# Design review: a nanobody against a Ficus carica gag domain protein

The starting design is a nanobody (VHH) modelled against a retrotransposon gag domain-containing protein from Ficus carica, of which the target sequence may represent a single domain. All structures here are computed, and so is every verdict on whether a mutation strengthens, weakens or preserves binding; nothing is measured.

Target sequence: MDEDRDAAMAFFELRPLLFDGTQRTISLAGWLFDMETIFRICHIEAHLQVLLASRCLAGDAKLWWIAQGDQAIHGGSWADFRARIIARYGPPPDEGANAPYRDPNIYGDMHRR

Starting nanobody: EVQLVESGGGLVRAGGSLRLSCAASLRSEELSRAIMGWFRQDPGKEREFVAAILWSYGKTSYPDSVKGRFTISKDNARNAVYLQMNNLKPEDTAVYYCAVKLFQTIDVPGYNYWGQGTQVTVSS

This is the structural model for those sequences.
Amino acid sequence: MDEDRDAAMAFFELRPLLFDGTQRTISLAGWLFDMETIFRICHIEAHLQVLLASRCLAGDAKLWWIAQGDQAIHGGSWADFRARIIARYGPPPDEGANAPYRDPNIYGDMHRR
Amino acid sequence: EVQLVESGGGLVRAGGSLRLSCAASLRSEELSRAIMGWFRQDPGKEREFVAAILWSYGKTSYPDSVKGRFTISKDNARNAVYLQMNNLKPEDTAVYYCAVKLFQTIDVPGYNYWGQGTQVTVSS
């Protein structure tokens, strides 16, 4: 419990950008990269990941997430959340679901290559 | 514009050590919400994550390939990070890049700013 509280404090003190579904402030790919980067460096345990990320949803994306139902909101894994939000806001299915989304432990700024 | 300047690369025999430095042109206030890290790249390959430190809390992260051999640390007074590389192996040969992730800026996927790179060569 103390470890979970400390991790959540570190997460929120970074003040990650909110994802509102419009992608004007941050793209879905950028937001997922930020969430997963923070999970890794702050050692966020699996059971907290969806909860903390959902607190960084706003506008249309927050309403969309609330509509997913109690099992998804309270019992879902990060993999389930990630798949759902990519399906809703990501590129069309014929472009490959994970093509623009990168593992922060492997990728840096691909623009420089 | 943020500038990152790496130093400390060079040629070393397998089993040896090197210490890389990266100085950032960021103020301490900007670093309070920053992750600084090191990546490396062989020619023709993708960059590989090596180490990162969360500035304000000092939390660190490493891949298994370097865990126990490499240590990232920071210097609050100089706004710099260091990578201590021990027990170096030929497969550690690469250009090493310093990078910073700032969460308060409008974003592209990835780390926001990168250094020029410093060559590390480990001879067998």

Residues are numbered sequentially along each chain, with no antibody numbering scheme.

The nanobody engages the target through all three CDRs and part of its framework. CDR3 lies along the helix bearing target G30, F33, D34 and I38, where binder K101 forms a salt bridge. CDR2 meets target A10, E13 and L14 and the stretch from R40 to H43, while CDR1 reaches target L14, R15 and I41. Framework residues contact the target's C-terminal region, from N105 to R112.

Each variant is made from, and compared with, the incumbent, meaning the best design so far.

## F103R

Binder F103, in CDR3, rests against target L14, D34 and I38. The F103R variant shows much poorer predicted binding and has no reliable pose. Although arginine could in principle pair with D34, the leucine and isoleucine make this a largely hydrophobic site. Replacing the ring probably sacrifices nonpolar contact and puts a charge where it is hard to solvate.

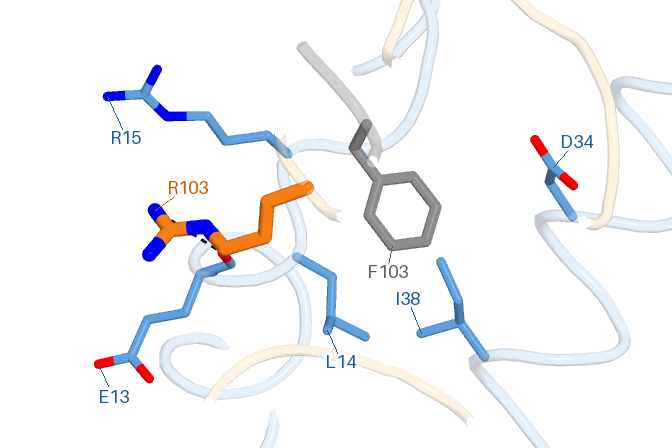
F103R is shown near target E13, L14, R15, D34 and I38, with the old side chain gray, the new one orange and target residues blue. Each close-up shows one of several predicted models, with close polar atoms joined by dashes; the text counts only contacts that most of the models share.

## G110V

Binder G110, also in CDR3, only grazes target F33 and G108. With G110V introduced, the predicted affinity for the target falls sharply, and the complex cannot be modelled with confidence. Light contact from a glycine need not mean there is space to fill. Valine may crowd the interface or disfavor a backbone conformation that glycine allows.

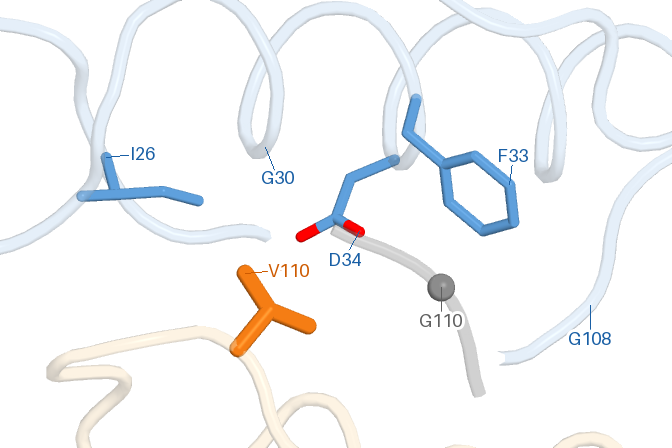
G110V, laid onto the earlier design's pose, is shown with target I26, G30, F33, D34 and G108.

## G110I

This mutation puts isoleucine at the same glycine, beside target F33 and G108. Where G110I is made, the binder's expected affinity drops steeply, again without a trustworthy pose. Isoleucine branches at the beta carbon, as valine does, and is larger, so it plausibly meets the same difficulty.

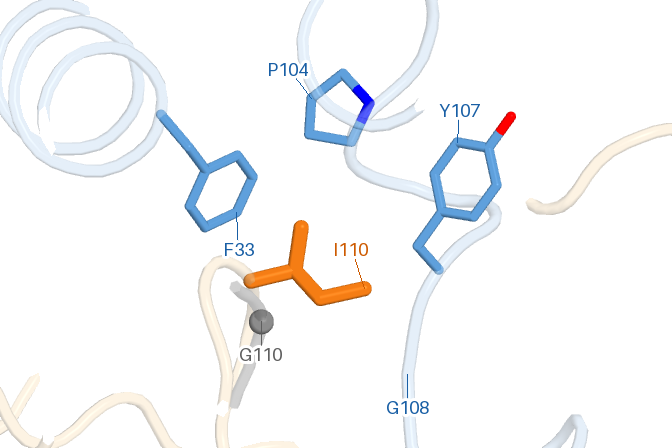
G110I is shown with target F33, P104, Y107 and G108.

## G110L

Leucine, which branches farther from the backbone, now replaces the glycine that brushes target F33 and G108. The G110L variant shows far weaker predicted binding, and its placement is uncertain. Beta branching alone therefore cannot account for the results here. A lack of room or a need for glycine's flexibility would fit all three substitutions.

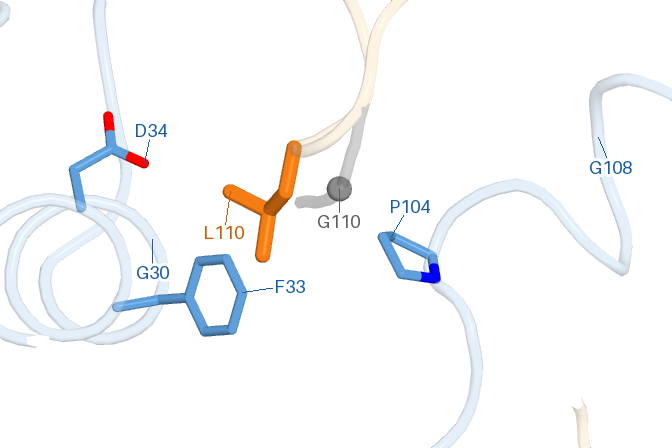
G110L is shown with target G30, F33, D34, P104 and G108.

## T105S

Binder T105, in CDR3, makes only glancing contact with target L17. With T105S introduced, the computed affinity holds about steady, and the starting design remains the incumbent. Serine lightly touches target L17 and T25, and binder K101 gains contact with target F33. The threonine methyl group seems to contribute little at this edge of the interface.

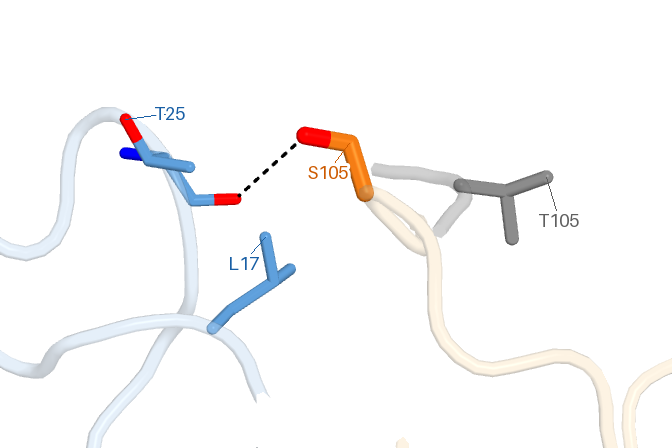
T105S is shown beside target L17 and T25.

## Y57K

Binder Y57, in CDR2, lies against target A10 and E13. Where Y57K is made, the predicted affinity climbs, and this variant becomes the incumbent. The lysine forms a salt bridge with E13, which likely suits the acidic side chain better than an aromatic neighbor does. Elsewhere, binder R47 is no longer close to the like-charged target R112, which may also help.

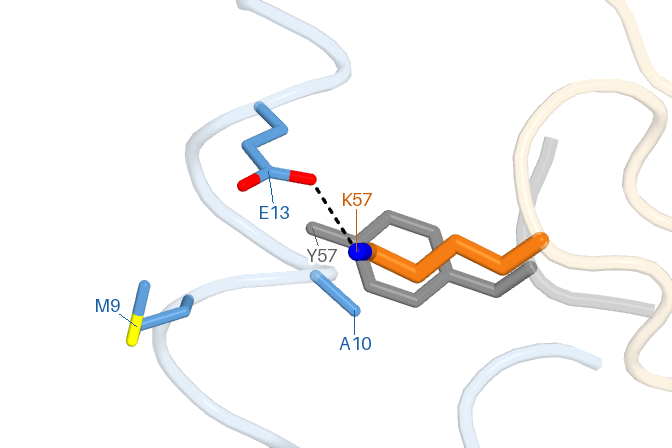
Y57K is shown with target M9, A10 and E13.

## L54Y

In the incumbent, CDR2 residue L54 contacts target L14 and I41. The L54Y variant shows better predicted binding and is carried forward, giving Y57K+L54Y. Tyrosine keeps those contacts, extends to target A10 and C42, and hydrogen bonds to the A10 backbone. The likely advantage is a ring large enough to span this nonpolar patch, tipped with a hydroxyl that finds a polar partner.

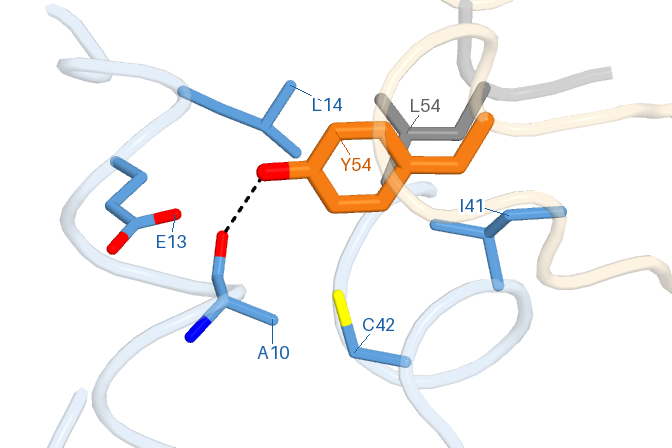
L54Y is shown among target A10, E13, L14, I41 and C42.

## K59V

Binder K59, in CDR2, leans on target A10 and C42. With K59V introduced, the modelled affinity falls, so the incumbent stands. Valine only skims target I41 and H43. Nearby, binder F49 and A52 gain contact with target I41 while Y54 loses it, and binder S61 trades packing against target R40 for a hydrogen bond to its backbone. Lysine's reach is probably what is missed, since its long hydrocarbon stem can serve as a packing surface.

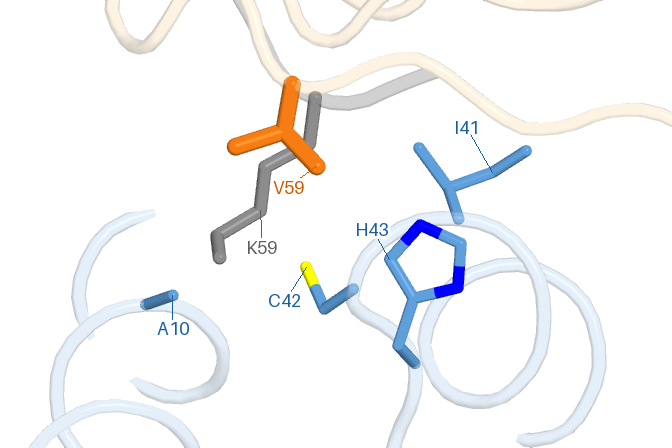
K59V is shown with target A10, I41, C42 and H43.

## Y113F

Binder Y113, in CDR3, has no persistent contact with the target. Where Y113F is made, the expected affinity is essentially preserved, and the mutation is not kept. Phenylalanine also makes no lasting contact, though the pose shifts and binder D107 gains a hydrogen bond to the backbone of target S27. The tyrosine hydroxyl appears dispensable.

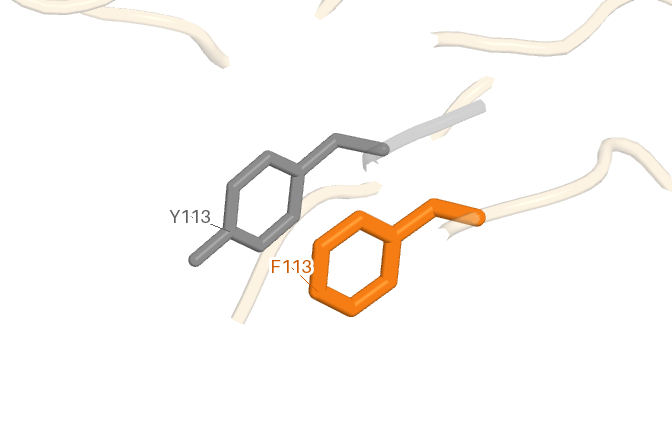
Y113F is shown with no target residue near enough to draw.

## P109E

Binder P109, in CDR3, sits against target G30. The P109E variant shows stronger predicted binding, making Y57K+L54Y+P109E the incumbent. Glutamate retains the G30 contact and hydrogen bonds to both the backbone and the side chain of target S27, while binder I106 settles against target L17. A carboxylate is well suited to a serine hydroxyl and an exposed backbone amide, which probably explains the gain. Removing proline's constraint may also let the loop adjust.

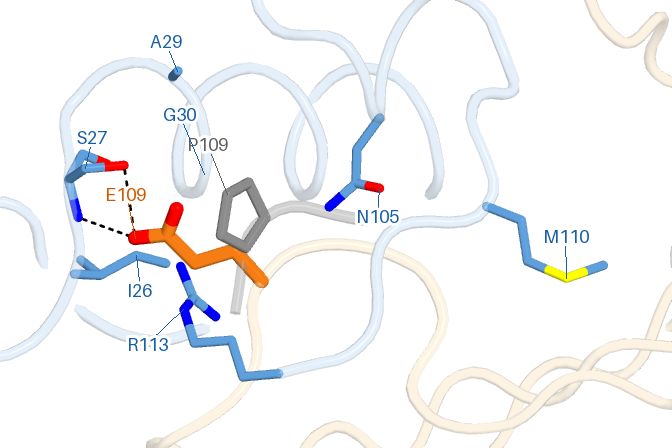
P109E is shown with target I26, S27, A29, G30, N105, M110 and R113.

## K101R

Binder K101, in CDR3, forms the salt bridge with target D34. With K101R introduced, the predicted affinity collapses, and no dependable pose emerges. Because the charge is unchanged, shape is the likely cause: arginine's longer side chain and broad guanidinium group may not fit where lysine's compact amine does.

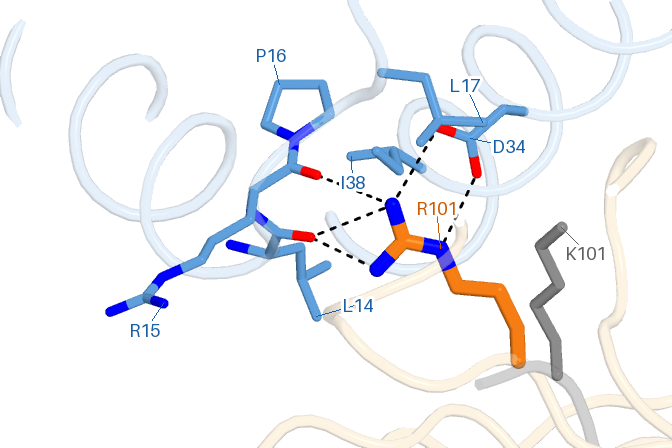
K101R is shown with target L14, R15, P16, L17, D34 and I38.

## Y111N

Binder Y111, in CDR3, is in contact with target F33. Where Y111N is made, the computed affinity drops a long way. Asparagine holds no stable target contact, and the pose moves. Binder I35, F39 and R47 pick up target T37, F33 and Y107, respectively. Meanwhile, binder R33 loses its hydrogen bond to the target R15 backbone, and binder K59 and Y97 part from target A10 and M110. The aromatic pairing with F33 probably helps to set the orientation of the whole nanobody.

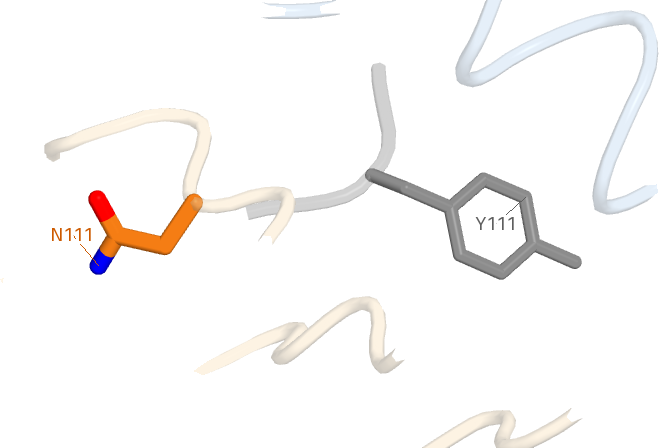
Y111N is shown with the old binder laid onto the new pose and no target residue close enough to draw.

## K59S

In the current incumbent, binder K59 rests on target A10. The K59S variant shows poorer predicted binding. Serine hydrogen bonds to the backbone of target I41, but the pose shifts and binder R47 and Y97 both lose target M110. Serine and valine differ in polarity, yet neither reaches A10, which supports a role for length. Both also remove a positive charge, so that effect cannot be excluded.

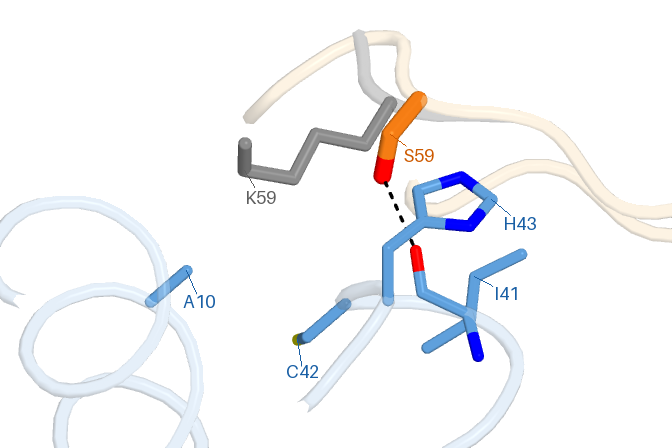
K59S is shown with target A10, I41, C42 and H43.

## Y113E

Binder Y113 now makes marginal contact with target R112. With Y113E introduced, the predicted affinity falls drastically, leaving no credible pose despite the nearby opposite charge. The target contacts do not explain this. Since phenylalanine is tolerated, the ring may support the nanobody's own CDR3 conformation.

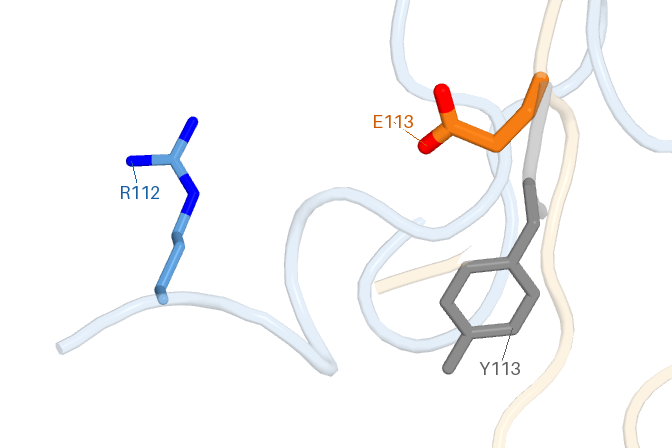
Y113E is shown beside target R112.

## R33D

Binder R33, in CDR1, lies against target L14 and R15 and hydrogen bonds to the backbone of each, although this brings it near the positive charge of R15. Where R33D is made, the expected affinity plunges, and the binding mode becomes uncertain. Aspartate removes the like-charge pairing, but it is short and cannot donate hydrogen bonds to backbone carbonyls. Those bonds and the packing probably outweigh any repulsion.

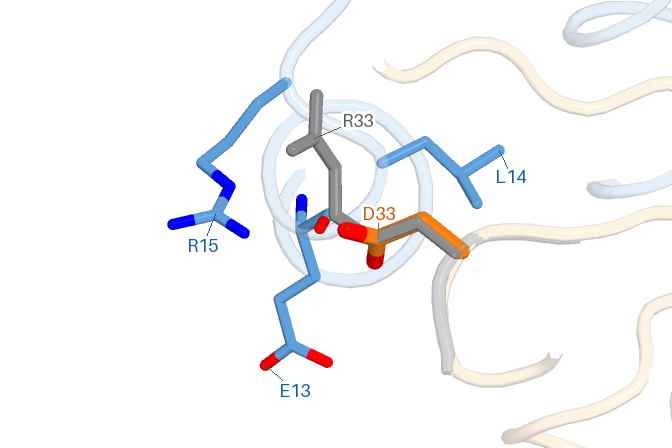
R33D, laid onto the earlier design's pose, is shown with target E13, L14 and R15.

## I106R

Binder I106, in CDR3, nestles against target L17. The I106R variant shows weaker predicted binding and is not kept. Arginine only brushes target L17 and T25, and the pose shifts, separating binder R47 and Y97 from target M110 and binder K59 from target A10. A compact hydrophobic side chain is likely a better partner for the leucine than a long, charged one.

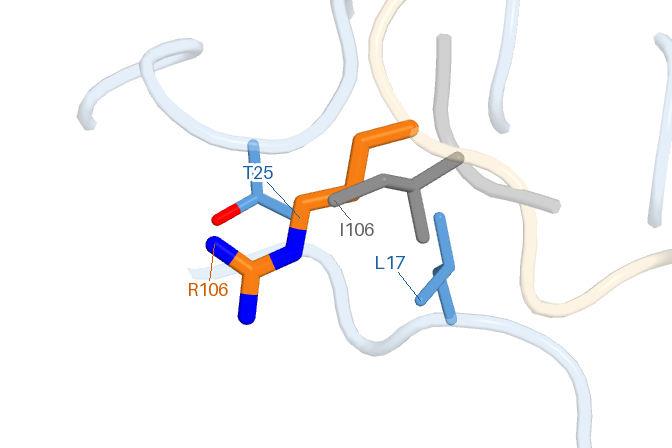
I106R is shown beside target L17 and T25.

## The resulting design

The best design overall is Y57K+L54Y+P109E. It has a confidently modelled interface and is predicted to bind far better than the starting nanobody.

Final nanobody: EVQLVESGGGLVRAGGSLRLSCAASLRSEELSRAIMGWFRQDPGKEREFVAAIYWSKGKTSYPDSVKGRFTISKDNARNAVYLQMNNLKPEDTAVYYCAVKLFQTIDVEGYNYWGQGTQVTVSS

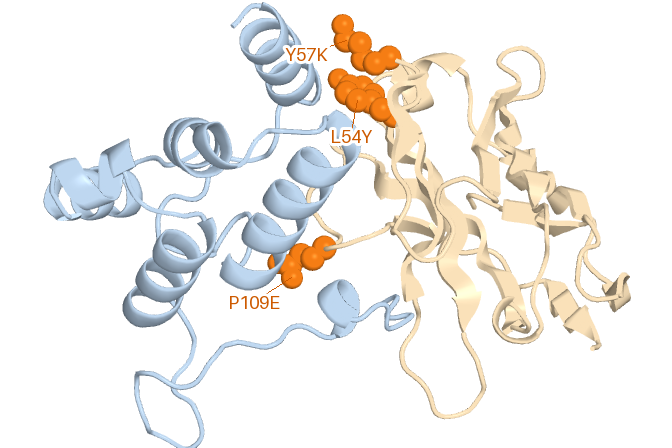
The whole final complex is shown with the target pale blue, the binder pale orange and the side chains changed by Y57K+L54Y+P109E as orange spheres.

## What this target wants from a binder

In CDR3, the predictions favor aromatic rings at binder 103, against target L14 and I38, and at 111, against target F33. They favor lysine at 101 for target D34, glycine at 110, a hydrophobic residue at 106 for target L17, and glutamate at 109 for target S27. Position 113 appears to need its ring but not its hydroxyl, and 105 accepts threonine or serine.

In the other loops, they favor arginine at binder 33 for the backbone of target L14 and R15, tyrosine at 54 across target A10, L14, I41 and C42, lysine at 57 for target E13, and a long side chain such as lysine at 59.

They argue against adding bulk at binder 110, shortening 59, swapping 101 for arginine, or putting charged or small polar residues in place of the hydrophobic contacts. A nearby opposite charge is not enough to justify a mutation. Polar changes fare best in these models when they add a salt bridge or hydrogen bond while keeping the existing packing.